Engineer: The binder covers a mostly helical surface of a bacterial chitooligosaccharide deacetylase, formed by the N-terminal helix and a stretch near the C-terminus.

The target sequence is: MKRAVQTIVRRAHVTFLRKPLPDKICLYGHSLAGRQAALDEFLSRFIDMGYRFVGPDPFFEQPGRMVLLSFDDNYQSWFDALPVFERRGAVATFYVNTLPFRDTASADELKWFFARISAEPEPTLSTDELRTMAASGQVIGAHTHTHPLLSAVPHAEAKREIAQSKEILEDVLGTEIAHFAYPFGMRRHFTKALQDDCFELGFRTVATGIPCQHFGPLQPGLIHRTCWDLDAPFEHNIETIGIDGRLFERLTGYNPTVGGY

The starting minibinder, 88 residues long, is: SAEDLSLEEVLRIFEAMQRNIYERAYAEFAEYSDDPDDIEHFKHVFAIDMNRLALQIANDESDSPEFELILPLIINGEPRTIIVPVTV

Co-folded model of the target and the binder:
Amino acid sequence: MKRAVQTIVRRAHVTFLRKPLPDKICLYGHSLAGRQAALDEFLSRFIDMGYRFVGPDPFFEQPGRMVLLSFDDNYQSWFDALPVFERRGAVATFYVNTLPFRDTASADELKWFFARISAEPEPTLSTDELRTMAASGQVIGAHTHTHPLLSAVPHAEAKREIAQSKEILEDVLGTEIAHFAYPFGMRRHFTKALQDDCFELGFRTVATGIPCQHFGPLQPGLIHRTCWDLDAPFEHNIETIGIDGRLFERLTGYNPTVGGY
Amino acid sequence: SAEDLSLEEVLRIFEAMQRNIYERAYAEFAEYSDDPDDIEHFKHVFAIDMNRLALQIANDESDSPEFELILPLIINGEPRTIIVPVTV
């Protein structure tokens, strides 16, 4: 009985719910604390499958198998992991909140920030560590100043949060910040108006947490990303890339894997 | 045997299973909210966790036919978990 149902579910998954890995994959994570070995394995496994780890510009401009690997918020553990990226020749993109820099934030601001993102406090980057990461060839993008739920605050405040993070990072690094990721990143967490504002502010790409992958032609400047869990086995994560929502859409009219606006 | 079913039959059976689970999950959710934003959130979480449940069922090596769909939701701004038992 159970084995017959398992066979049916497996066949349905393989045929209707699973897609082969696309040439271009977008993934995101958060803290790397205690995860350098898992990161090294992750990078190695994709490289062995013929993927390169690139920033957003080559991702849109060049053909071939590529992973856009990114990390959100603000963690010193990203700096601590820099030798792993360098050893593998891997470029990642770091979408940075600008309030919680260790060298400019108060202890109260750091405590408040981690409460807002519902995470246990960890050391955050200093601005010098950020400069070191950028000088190593890692890509820096913006993630708002304070990580608000952008769709739940007044539009002018949302726009200020986005612009302020861009401006602060450009001041710290002395270079253009052309890439943005939405806090929380699901469809309900941003609006078409905010997306338009990002491009008007001079961003070339905007990134979501909508767990779809780019199986067809890329939409210029639009990145959708699957969350990668470095605490889970590689095989568990690889099996969840490219969730196909079409059968659920037939049932409900809703497809969580359709991109943004 | 299940290996001999056509892909059309496999699809029909799987869709029926997903519908049954969805209807039971939604019935419980609907007792808490009819807000459109909560409904969209529910559908989103359901689609993700139903896909993960399908993988769990497909790969389970135990003798137990019992599974749980676990839906960690935010309803009316508050965390609430809905658990749907599934017997295969």

How do they fit together?

Analyst: The binder's first helix lies over hydrophobic target residues, including I8, V9, L247, F248 and L251. Its second helix runs past the target's R188, Y254 and E239, while its loops hold the target's K2 and R11. Every structure and outcome here is computed, and none of these binders has been made or assayed.

Engineer: What does L55->E do in the binder's second helix?

Analyst: It performs on a par with the starting design in silico and is not kept. Leucine rests against the target's H13 and E239. Glutamate keeps the H13 contact but puts a negative charge beside E239, a normally unfavorable pairing that shows no clear net cost here.

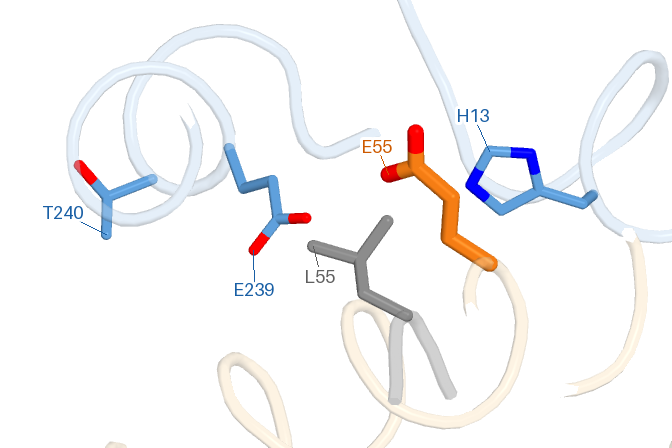
L55->E near target H13, E239 and T240, with the old side chain gray, the new one orange and target residues blue. Each close-up shows one of several predicted models, with close polar atoms joined by dashes; the text counts only contacts that most of the models share.

Engineer: And Y22->I, in the first helix?

Analyst: That mutation underperforms the starting design in silico. Tyrosine lies against the target's F248, L251 and T252, whereas the isoleucine variant cannot be placed reliably. A shorter, branched side chain may be unable to span that patch as the ring does.

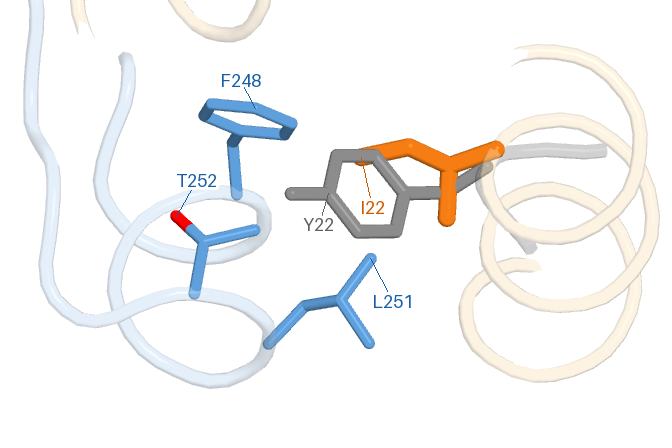
Y22->I, with the variant overlaid on the earlier design's pose, beside target F248, L251 and T252.

Engineer: How does I13->L fare in the same helix?

Analyst: It is predicted to destabilize the complex, so the starting design remains the current lead. Both isomers touch the target's I8, but elsewhere binder A2 loses target I8 and binder H44 loses target P256, while binder D37 gains target R188. Those shifts may matter, though the local contact doesn't explain the result.

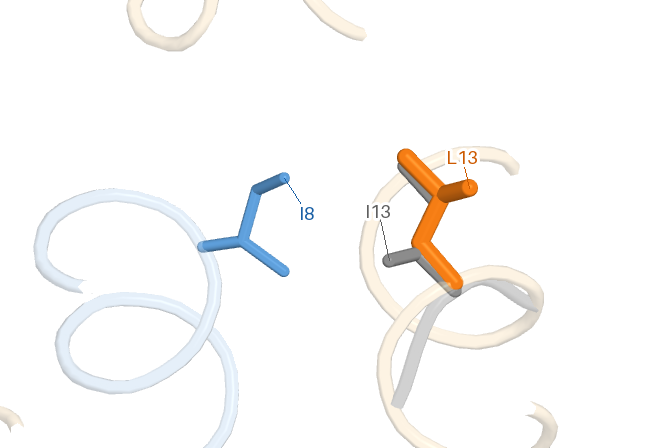
I13->L beside target I8.

Engineer: What about Q18->M, further along that helix?

Analyst: It outperforms the starting design in silico and becomes the current lead. Glutamine holds a polar amide against the target's F248 and L251. Methionine keeps both contacts and adds L247, and its flexible, nonpolar chain probably suits this oily patch better. Binder E15 also gains contact with target L247, and binder D37 forms a salt bridge with target R188.

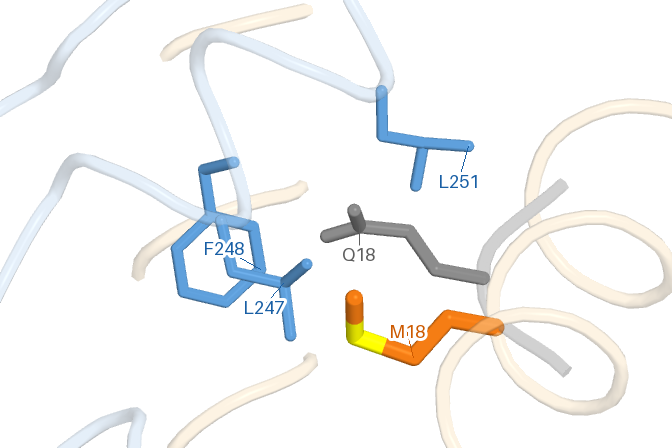
Q18->M with target L247, F248 and L251.

Engineer: What happens next door with M17->F?

Analyst: It underperforms the current lead by a wide margin in silico. Methionine sits against the target's V9, while the phenylalanine variant has no dependable modelled position. The rigid ring may fit poorly against the target's helix, but that is tentative.

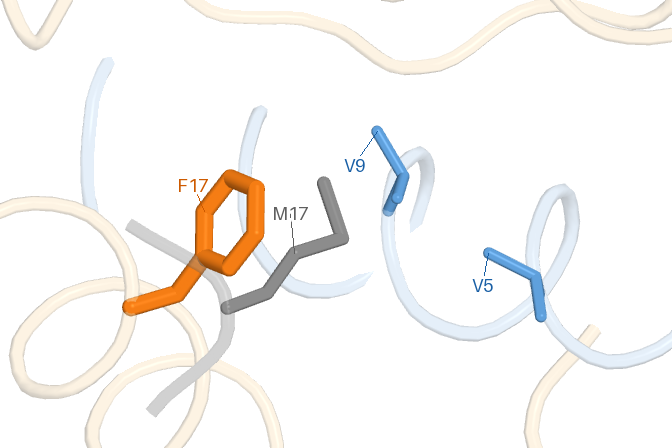
M17->F, superimposed on the earlier design's pose, near target V5 and V9.

Engineer: How about D49->S in the second helix?

Analyst: Predicted stability is essentially unchanged, and aspartate stays. Neither side chain makes lasting contact with the target, which probably explains the indifference.

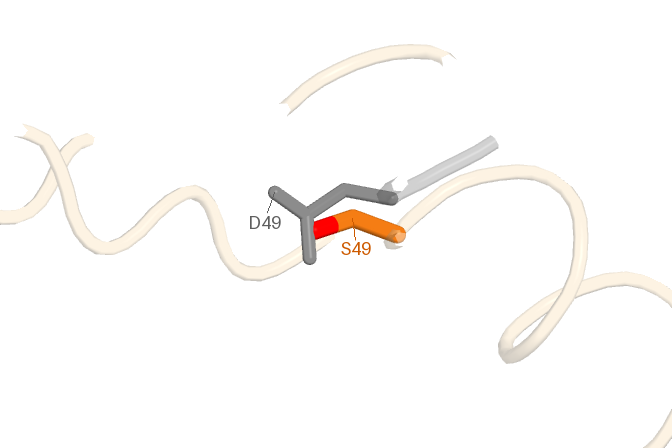
D49->S, with no target residue near enough to draw.

Engineer: What comes of the loop mutation P65->D?

Analyst: It roughly ties the current lead in silico and is not carried forward. Proline and aspartate both merely graze the target's K2, so the added charge finds no firm partner. Elsewhere, binder E40 gains a salt bridge to target R187, while binder I57 and F67 lose their packing against target Q6 and K2, respectively.

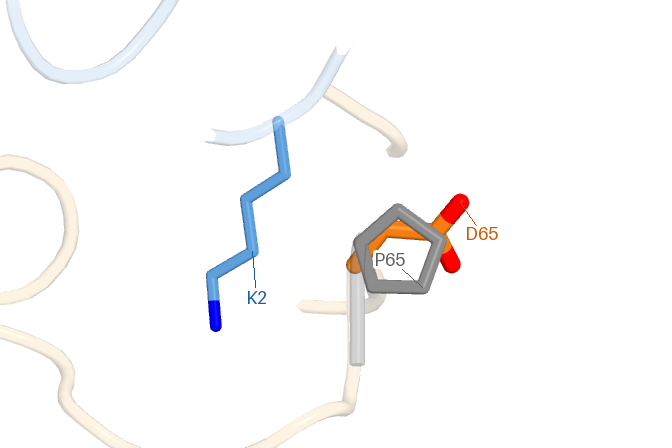
P65->D near target K2.

Engineer: And the trial of D37->Q, early in the second helix?

Analyst: The result is neutral in silico, so the current lead stands. Aspartate both touches the target's R188 and forms a salt bridge with it. Glutamine keeps the contact without the charge pairing, which suggests that this bridge contributes little.

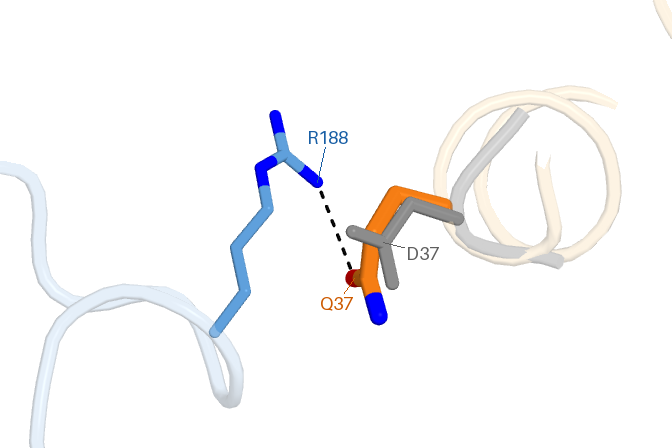
D37->Q beside target R188.

Engineer: Back at binder position 55, what does L55->K do?

Analyst: It is predicted to stabilize the complex greatly, and it joins M18 in the current lead. Leucine's packing against the target's H13 and E239 gives way to a salt bridge from lysine to E239, although the backbone hydrogen bond between binder A58 and target R10 is lost. Since glutamate here brings no gain, the benefit likely comes from complementary charge rather than polarity alone.

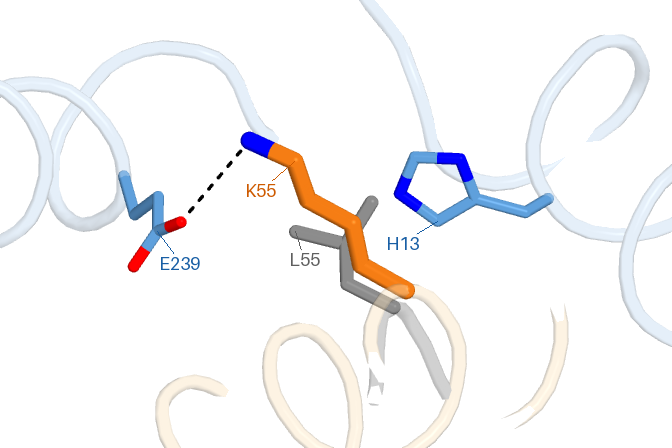
L55->K with target H13 and E239.

Engineer: With that lysine in place, how does M17->F behave?

Analyst: The prediction is a strongly destabilized complex. Phenylalanine only brushes the target's V9, where methionine nestles against it. Binder V10 also loses target I8, though binder N51 gains target F248. The ring seems to disturb how the binder's first helix meets the target's N-terminal helix.

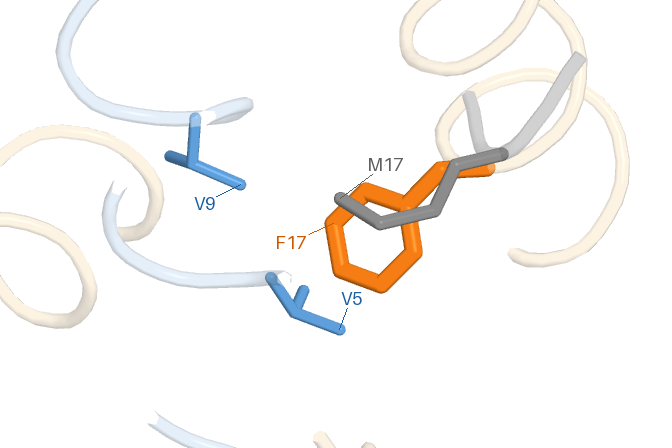
M17->F beside target V5 and V9.

Engineer: What about E3->T in the binder's opening loop?

Analyst: In silico, it underperforms the current lead. Glutamate touches the target's T7, forms a salt bridge with R10 and has a backbone hydrogen bond to R11. The shorter, uncharged threonine makes only glancing contact with T7 and R11. Binder A58 regains its hydrogen bond to target R10, apparently without making up the loss.

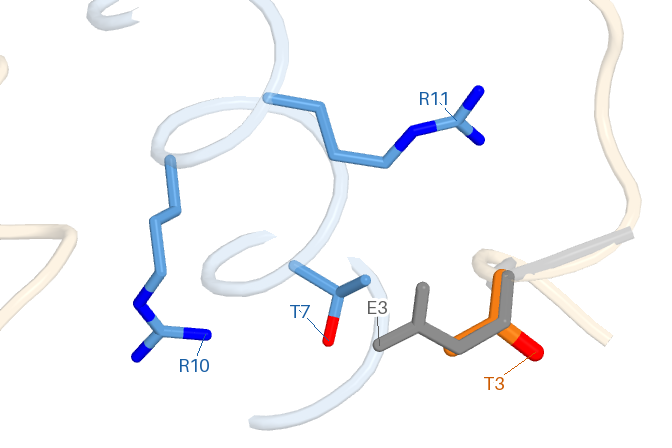
E3->T with target T7, R10 and R11.

Engineer: How does E40->F turn out in the second helix?

Analyst: This mutation is predicted to destabilize the complex and is dropped. Glutamate pairs with the target's R187 and leans on Y254. Phenylalanine keeps Y254 and adds target M186 and P211, while binder D35 gains a salt bridge to target R188. The extra nonpolar contact seems not to repay the lost pairing with R187.

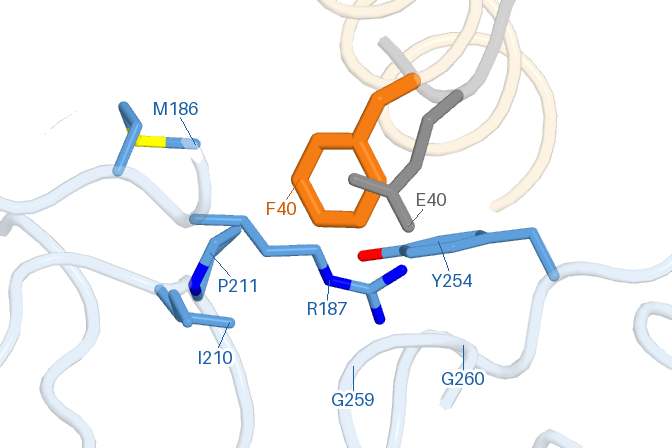
E40->F among target residues including M186, R187, P211 and Y254.

Engineer: What does M17->L do in the first helix?

Analyst: It underperforms in silico, so methionine stays. Leucine hardly reaches the target's V9, and binder V10 again loses target I8. With both a ring and a branched chain faring worse, the site appears to favor methionine's slender, flexible shape over hydrophobicity alone.

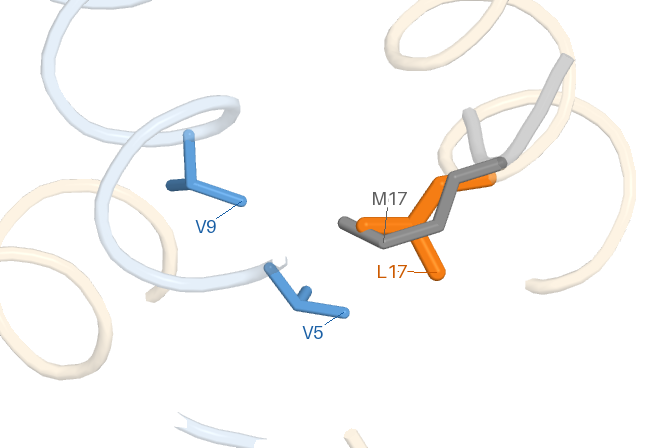
M17->L near target V5 and V9.

Engineer: And H44->N in the second helix?

Analyst: A large destabilization is predicted. Histidine lies against the target's P211 and Y254 and hydrogen-bonds to Y254. Asparagine preserves both interactions with Y254 but loses P211. The ring probably fills space that the smaller amide cannot, so keeping the hydrogen bond is not enough.

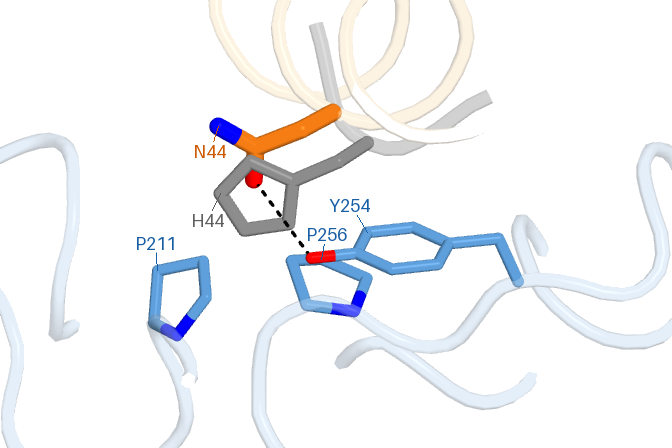
H44->N with target P211, Y254 and P256.

Engineer: What is the effect of the loop mutation S64->E?

Analyst: It underperforms the current lead in silico. Serine and glutamate make the same backbone hydrogen bond to the target's K2, and the new charge forms no salt bridge. The contacts leave the decline unexplained.

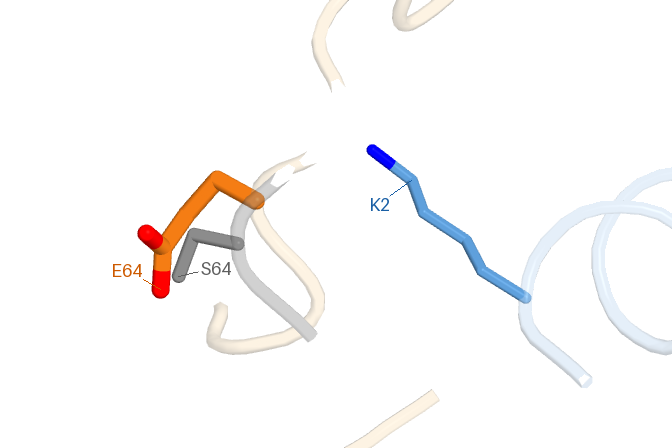
S64->E beside target K2.

Engineer: Which design is best overall?

Analyst: The one carrying Q18->M and L55->K, which far outperforms the starting design in silico and has a confidently predicted interface.

Its sequence is: SAEDLSLEEVLRIFEAMMRNIYERAYAEFAEYSDDPDDIEHFKHVFAIDMNRLAKQIANDESDSPEFELILPLIINGEPRTIIVPVTV

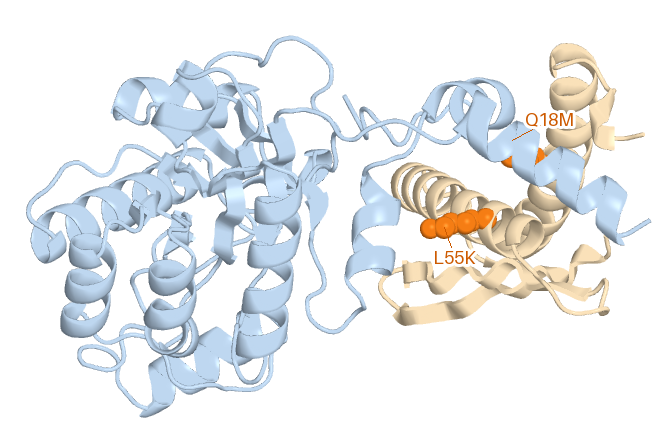
The whole final complex, with the target pale blue, the binder pale orange and the side chains from Q18->M and L55->K as orange spheres.

Engineer: So what does this target want from a binder?

Analyst: The predictions favor a nonpolar center bordered by matched charges. Binder V10, I13, F14 and M17 cover the target's N-terminal helix, with methionine preferred at 17. Methionine at binder position 18 suits the target's L247, F248 and L251, alongside tyrosine at 22, and histidine at 44 fits against target P211 and Y254.

Around that center, they favor lysine at binder position 55 facing target E239, and glutamates at 3 and 40 facing target R10 and R187. Binder positions 37, 49 and 65 tolerate the substitutions tried. The predictions argue against phenylalanine or leucine at 17, smaller replacements for the rings at 22 and 44, and giving up the charges at 3 or 40. Leucine at 13 and glutamate at 64 are also disfavored, even though their direct contacts survive.